# Redesigning a Minibinder for TusB, Swap by Swap

The target is the sulfurtransferase complex subunit TusB from *Spirabiliibacterium*.

Target sequence: MLYTFSKSYYPEDELSLILANLRVDDAVLLWQEGVMLAQTHRTLLHALQTPCYALAQDIKARNLTALFAELPIIEQIDMAELVRVSERFHPQLAL

Starting binder sequence: MMKEVARRIIERMEKYIDLNSEARFYFDLMEKILETFSEEEIENSPSAKNLIKTMQEIIEEYEQ

The two are predicted to dock like this:
Amino acid sequence: MLYTFSKSYYPEDELSLILANLRVDDAVLLWQEGVMLAQTHRTLLHALQTPCYALAQDIKARNLTALFAELPIIEQIDMAELVRVSERFHPQLAL
Amino acid sequence: MMKEVARRIIERMEKYIDLNSEARFYFDLMEKILETFSEEEIENSPSAKNLIKTMQEIIEEYEQ
């Protein structure tokens, strides 16, 4: 399953529960405003055991390039890569 | 041409984005594709065509 985060804020307990229930064949996508989670919930994302992707154009648009340079666990992807990620991990969940 | 097909699919899918999480994801994804890629890039993309087909299949489940 692909867990997609598009909002800049999620209640801490809800986010923690979602991430705690990730399986070995799941992945996380941060895109749109969801790239802000690397700033607001860095510790939770750093503990992930699954692939974690973030859309590079959304990172750049929000001036977060330096922040994501400090988070190599999160793979920065372009739009073509995002389409391929969505084909590889299914179904997709919009959070 | 292909962008126009995609815009019509987005318009149809918008009715279901609050009912179906995949519908929300594909709606947002296709909007970003249309903002990012040229008409030629979309027409030459098997992935973009497959995405349109997937979106149509989701819509058809609600419009039966």

Every structure and every change in binding described here is a computed prediction; none has been measured.

## E22Y/I33W

Variant E22Y/I33W is annotated as strongly affinity-lowering, by prediction, so the parent sequence stands. Both positions lie on the binder's helix 2. In the parent, E22 rests against the target's P91 and I33 against its V83. The model places neither Y22 nor W33 reliably, so their new contacts are unknown. Both swaps bring in large aromatic rings, which may be more bulk than these spots accept, but the pair cannot say which swap does the harm.

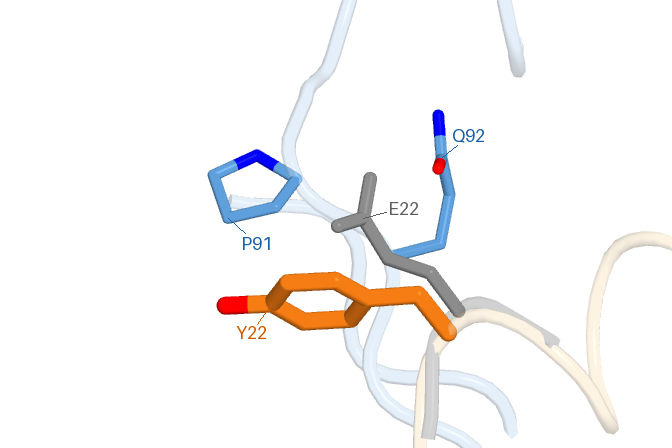
Binder swap E22Y, with the old side chain in gray, the new one in orange and target residues P91 and Q92 in blue, the mutant being laid onto the parent's pose. Each close-up shows one of several predicted models, with close polar atoms joined by dashes; the text goes by what most predictions agree on, which may be fewer bonds.

## Y26K/A48I

The predicted affinity conferred by Y26K/A48I exceeds that of the parent sequence, and both swaps are carried forward. On helix 2, Y26 hydrogen-bonds to the target's Q92 and lies against it; K26 keeps the hydrogen bond but not the packing. On helix 4, A48 has no steady target contact, whereas I48 reaches V83. F25 also gains contact with the target's L29. The larger greasy side chain at 48 probably helps by meeting another greasy one, though the two swaps were not separated.

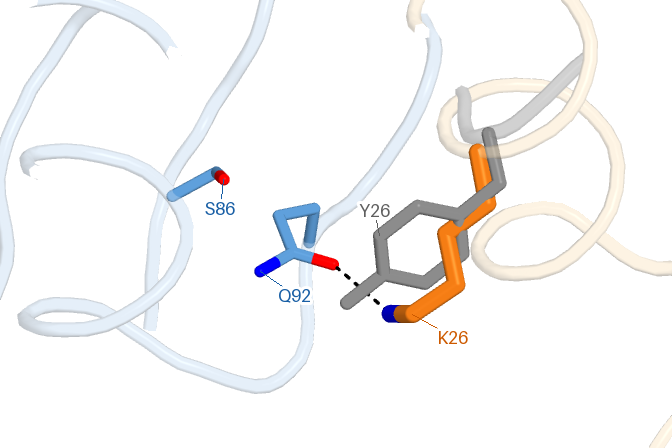
Binder swap Y26K beside target residues S86 and Q92.

## F25I/L29F

The F25I/L29F variant's predicted binding to the target underperforms the parent sequence by a wide margin, and neither swap is kept. Both residues sit on helix 2. In the parent, F25 touches five target residues, T4, L29, W31, S86 and Q92, while the binder's own L29 meets W31 and L82. The model gives no trustworthy position for I25 or F29. Losing the aromatic ring at 25 is a plausible cause, but this mutant alone cannot separate it from the swap at 29.

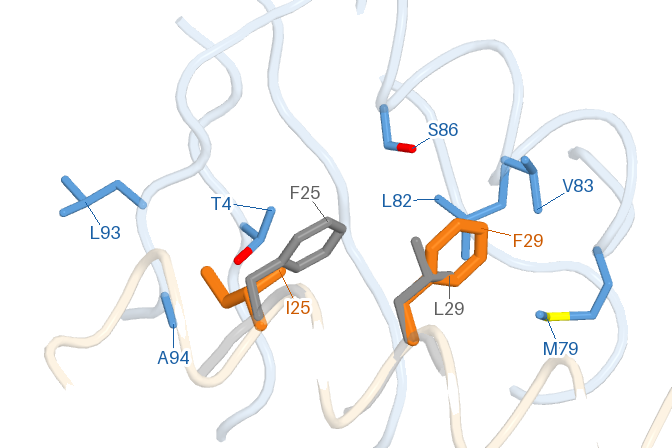
Binder swaps F25I and L29F, laid onto the parent's pose, near target residues T4, M79, L82, V83, S86, L93 and A94.

## E22D/F37Y

Here's what E22D/F37Y is predicted to do to this binder: it lowers affinity, and the parent sequence is retained. E22 makes only slight contact with the target's P91 and Q92. D22 sits more firmly against P91, and both its backbone and its side chain hydrogen-bond to the backbone of Q92. In the loop after helix 2, F37 packs against M79 and A80; Y37 keeps M79 and hydrogen-bonds to the backbone of A80. On paper these are gains, so the contacts do not explain the loss.

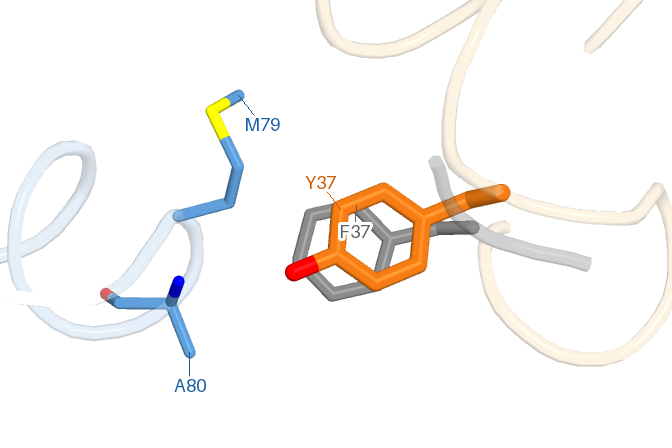
Binder swap F37Y beside target residues M79 and A80.

## F25R

F25R is worth a look, because it is predicted to impair binding to the target severely; F25 stays. This swap tests position 25 by itself. The parent's phenylalanine lies among T4, L29, W31, S86 and Q92 of the target, while R25 has no dependable modelled position. A likely reason is that a charged, flexible side chain replaces an aromatic one at a site that includes the greasy L29 and W31.

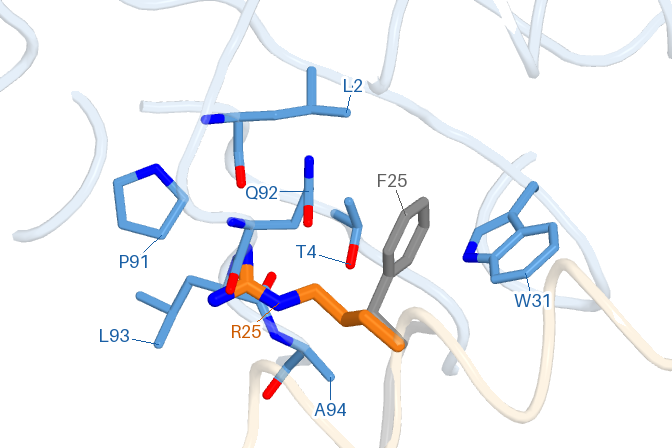
Binder swap F25R, laid onto the parent's pose, near target residues L2, T4, W31, P91, Q92, L93 and A94.

## F25L

Due to F25L, the interaction is predicted to be badly undermined, and the parent sequence is unchanged. Leucine is greasy, as phenylalanine is, but it is smaller and has no ring. Its placement is too uncertain to say which of F25's five target contacts survive. The result suggests that greasiness alone is not enough here, and that the size and flatness of the ring matter too.

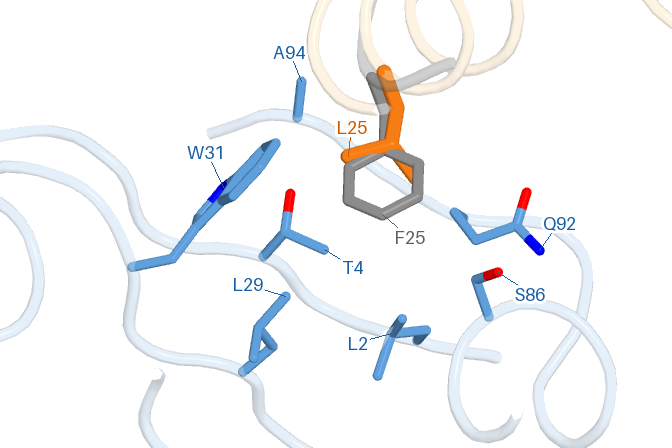
Binder swap F25L near target residues L2, T4, L29, W31, S86, Q92 and A94.

## K26E/S47A

Variant K26E/S47A is annotated as affinity-lowering, again by prediction, and is set aside. On helix 2, K26 hydrogen-bonds to the target's Q92, but E26 merely grazes it. On helix 4, S47 hydrogen-bonds to E87; A47 still lies against that residue without the bond. Both swaps therefore give up a polar link, which probably accounts for the loss, though not for how much each contributes.

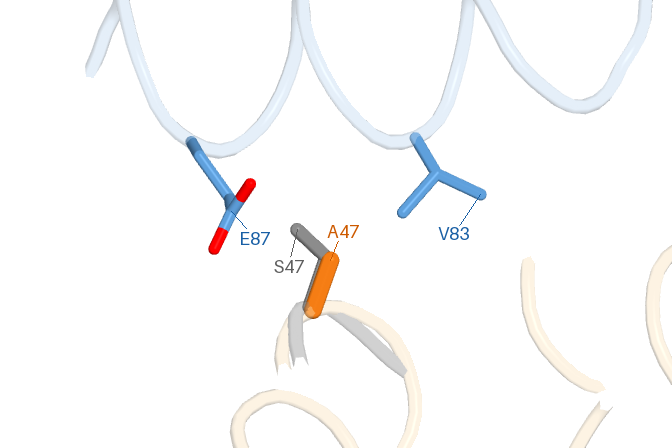
Binder swap S47A beside target residues V83 and E87.

## F25S/F37E

The predicted affinity conferred by F25S/F37E trails that of the parent sequence by a long way, so both phenylalanines remain. F25 covers its five-residue patch on the target, and F37 lies against M79 and A80. Neither S25 nor E37 is placed with any certainty. The mutant trades two aromatic side chains for a small polar one and a charged one, a probable loss of greasy contact at both sites, but their shares cannot be divided.

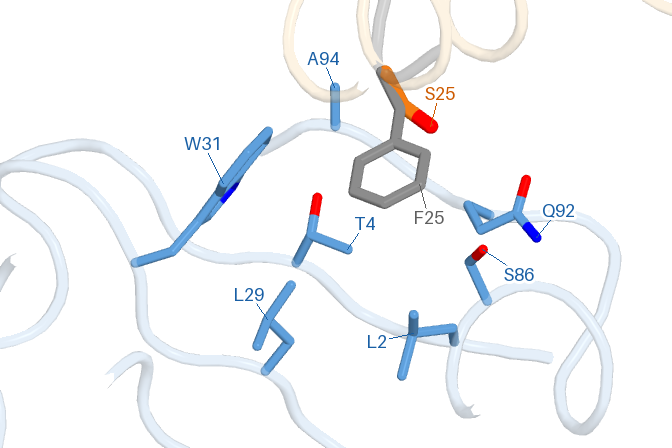
Binder swap F25S, laid onto the parent's pose, near target residues L2, T4, L29, W31, S86, Q92 and A94.

## F37K

The F37K variant's predicted binding to the target falls far short of the parent sequence, and F37 is kept. Here the loop position is tested alone. F37 packs against the target's M79 and A80, both nonpolar, whereas the model cannot settle where K37 goes. The likely problem is a charged side chain replacing an aromatic one against a greasy surface.

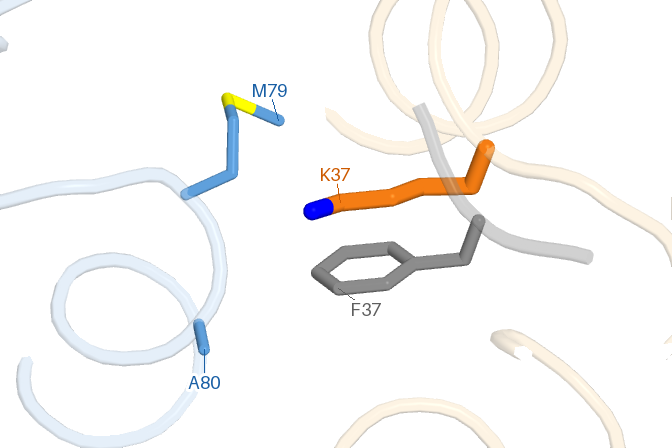
Binder swap F37K beside target residues M79 and A80.

## R24K/K32T

Here's what R24K/K32T is predicted to do to this binder: it keeps affinity about the same, and the parent sequence carries on. Both positions are on helix 2. K24 lies against the target's A94 just as R24 does, and T32 touches M79 just as K32 does. With the same contacts before and after, a near-neutral result is unsurprising. In the parent's model K32 forms no salt bridge, so threonine gives up none.

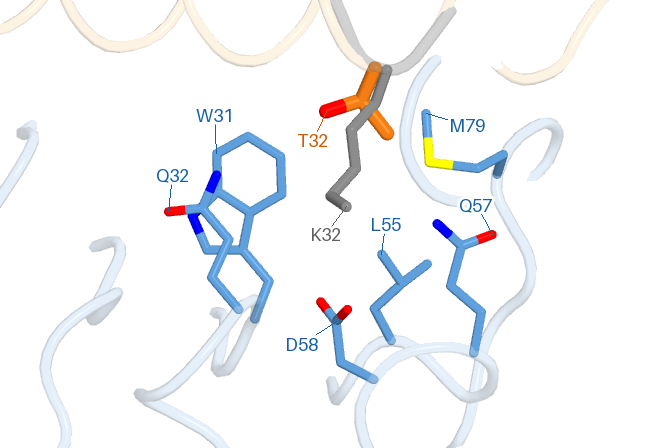
Binder swap K32T near target residues W31, Q32, L55, Q57, D58 and M79.

## F25I

F25I is worth a look, because by itself it is predicted to impair binding to the target severely; F25 remains in place. Isoleucine is greasy but smaller than phenylalanine and not aromatic, and its position in the model is unreliable. The likely lesson matches that of F25L: a branched aliphatic side chain does not stand in for the ring. It also shows that this swap could be enough to sink the earlier F25I/L29F mutant, leaving L29F unjudged.

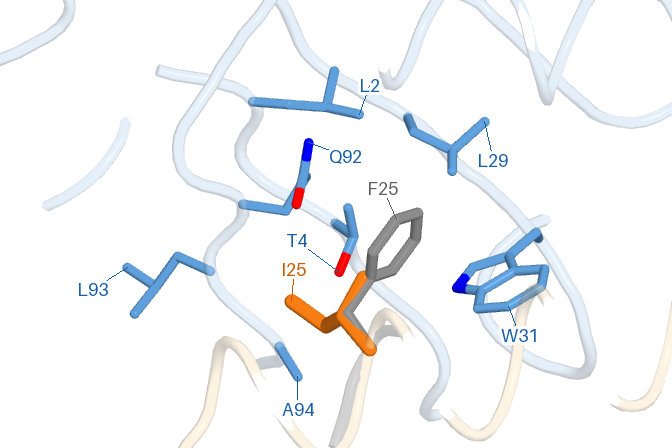
Binder swap F25I, laid onto the parent's pose, near target residues L2, T4, L29, W31, Q92, L93 and A94.

## S21V/D28Y

Due to S21V/D28Y, the interaction is predicted to be undermined, and neither swap is adopted. At the start of helix 2, S21 touches the target's L93 and its side chain hydrogen-bonds to the backbone of A94. V21 keeps L93, but its link to A94 now runs backbone to backbone. Y28 still meets W31, as D28 does, and R24 gains a hydrogen bond to the backbone of A94. Valine's side chain cannot hydrogen-bond, which may cost something, but the contacts explain the result only weakly.

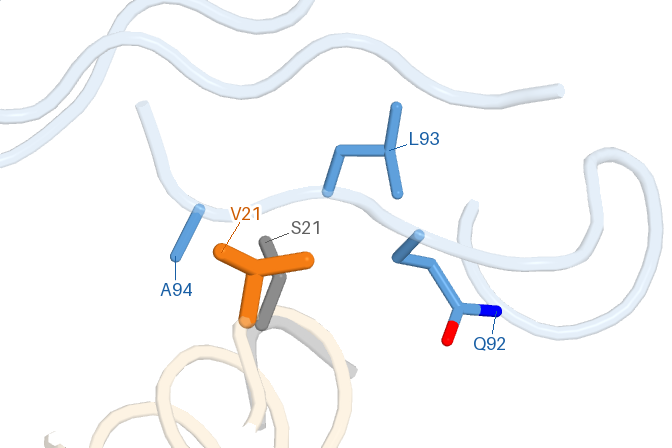
Binder swap S21V near target residues Q92, L93 and A94.

## K26Y/S47D

Variant K26Y/S47D is annotated as affinity-lowering, a prediction that leaves the parent sequence in place. Y26 restores the starting residue, with both its hydrogen bond to the target's Q92 and its packing there. D47 replaces a hydrogen bond to E87 with a negative charge close to another negative charge. F25 also loses L29, and I48 loses V83. Repulsion at E87 is a reasonable suspect, though the swap at 26 may share the blame.

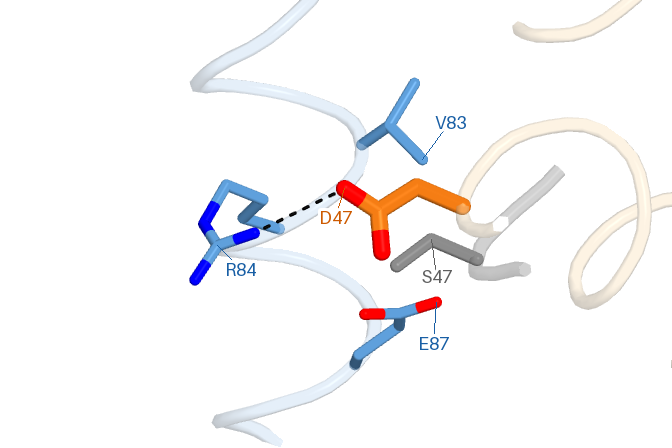
Binder swap S47D beside target residues V83, R84 and E87.

## F25W

The predicted affinity conferred by F25W trails that of the parent sequence, so phenylalanine holds its place. Unlike the smaller or charged replacements, W25 is modelled clearly. It keeps all five of F25's target contacts, adds L2, L82 and A94, and hydrogen-bonds to T4. Meanwhile, R24 loses A94. More contact does not mean better predicted binding here; tryptophan's extra bulk may disturb its surroundings. The loss is nonetheless milder than with the non-aromatic swaps.

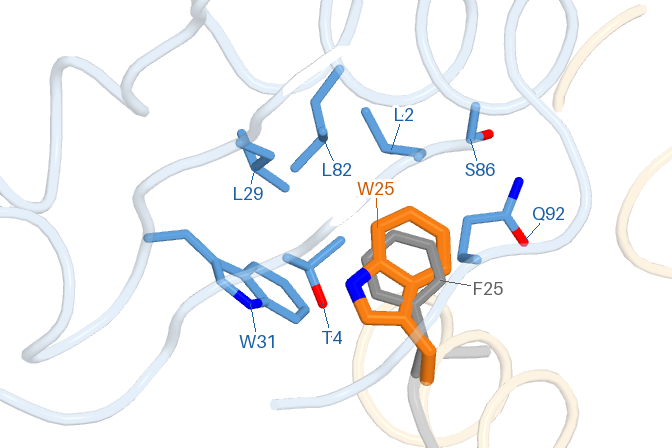
Binder swap F25W near target residues L2, T4, L29, W31, L82, S86 and Q92.

## K32R

The K32R variant's predicted binding to the target far outperforms the parent sequence, and R32 is carried forward. On helix 2, K32 touches the target's M79. R32 keeps that contact and adds a salt bridge with D58. Arginine's positive charge suits the negative aspartate, which is the probable source of the gain. Lysine carries the same charge and pairs with D58 in the starting design's model, but not in this parent's.

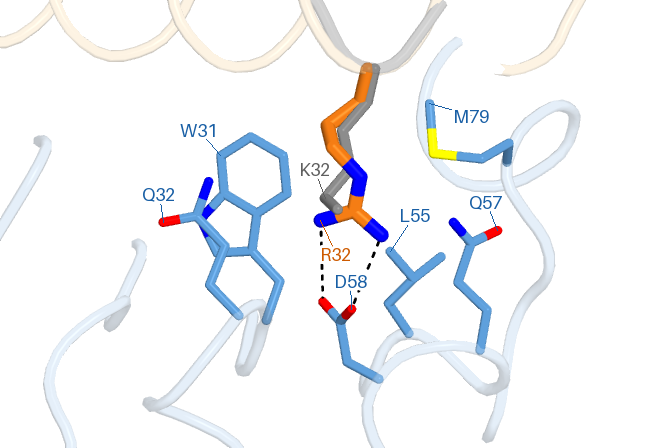
Binder swap K32R near target residues W31, Q32, L55, Q57, D58 and M79.

## M13I

Here's what M13I is predicted to do to this binder: it lowers affinity sharply, and M13 stays. The residue is on helix 1 and has no steady contact with the target, either before or after the swap. The interface therefore does not explain the loss. The cause may lie within the binder itself, since isoleucine, branched close to the backbone, is less at ease in a helix than methionine.

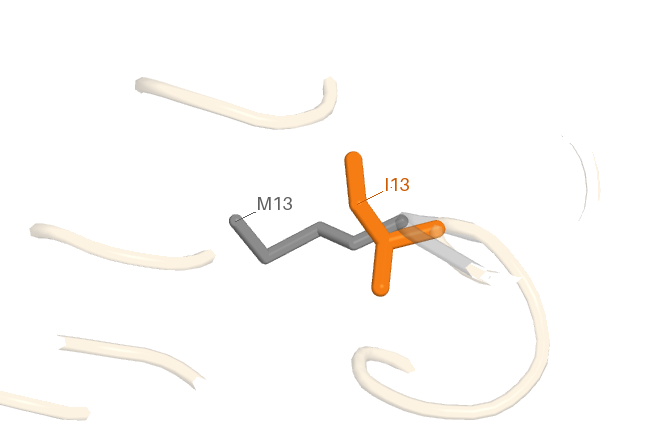
Binder swap M13I, with no target residue close enough to be drawn.

## S47R

S47R is worth a look, because it is predicted to leave binding to the target about where it was; the parent sequence keeps S47. On helix 4, serine's hydrogen bond to E87 gives way to a salt bridge with the same residue, and R47 also touches V83 and R84. Opposite charges suit each other at E87, but R84 is positive like R47, which may offset the benefit.

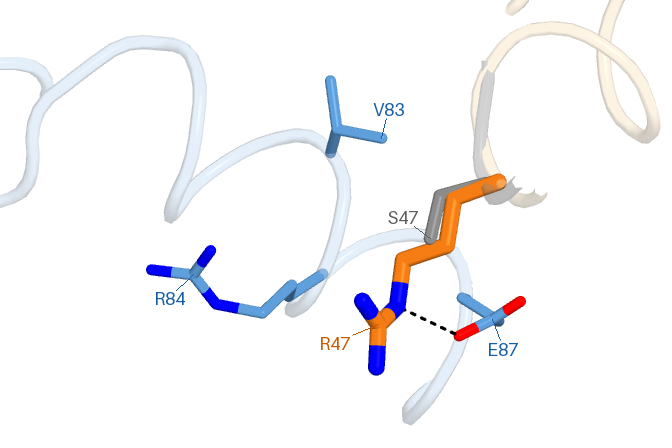
Binder swap S47R beside target residues V83, R84 and E87.

## The Final Design

The best design combines Y26K, A48I and K32R, and its predicted binding is far better than that of the starting binder.

Final binder sequence: MMKEVARRIIERMEKYIDLNSEARFKFDLMERILETFSEEEIENSPSIKNLIKTMQEIIEEYEQ

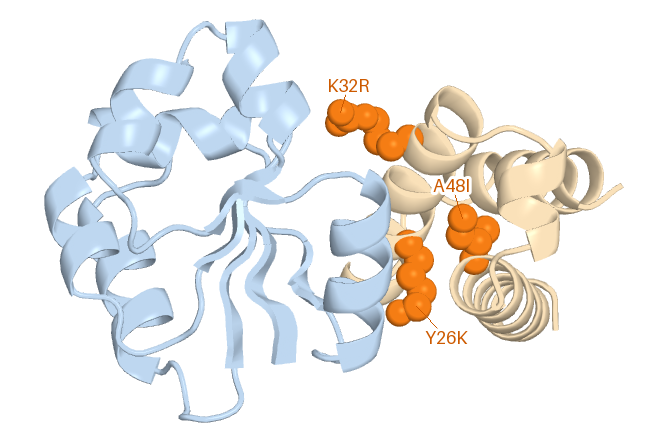
The whole final complex, with the target in pale blue, the binder in pale orange and the side chains that differ from the start as orange spheres.

## What This Target Wants from a Binder

The predictions favor a binder whose helix 2 carries most of the interface, with support from the loop after it and from helix 4.

Position 25 is the clearest case. It wants phenylalanine, set among T4, L29, W31, S86 and Q92 of the target. Leucine, isoleucine and arginine each fare far worse alone, and tryptophan, though aromatic, still falls short. At position 37, an aromatic side chain against M79 and A80 is favored over lysine; glutamate and tyrosine were tried only alongside other swaps, so their verdicts are less certain.

Position 32 favors arginine, which can pair with D58 while touching M79. At position 47, near E87, serine and arginine look about equal. Alanine and aspartate appeared only in losing pairs, but a negative charge facing E87 is a sensible thing to avoid.

Lysine at 26 and isoleucine at 48 arrived together in a winning pair, so their separate worth is unknown. The same caution covers positions 21, 22, 28, 29 and 33, whose swaps were all tested in losing pairs; keeping the original residues is the safer choice.

Two broader habits follow. Extra contacts should not be taken as proof of better binding, as F25W shows. And residues away from the interface, such as M13, deserve care, because the predictions can penalize changes there too.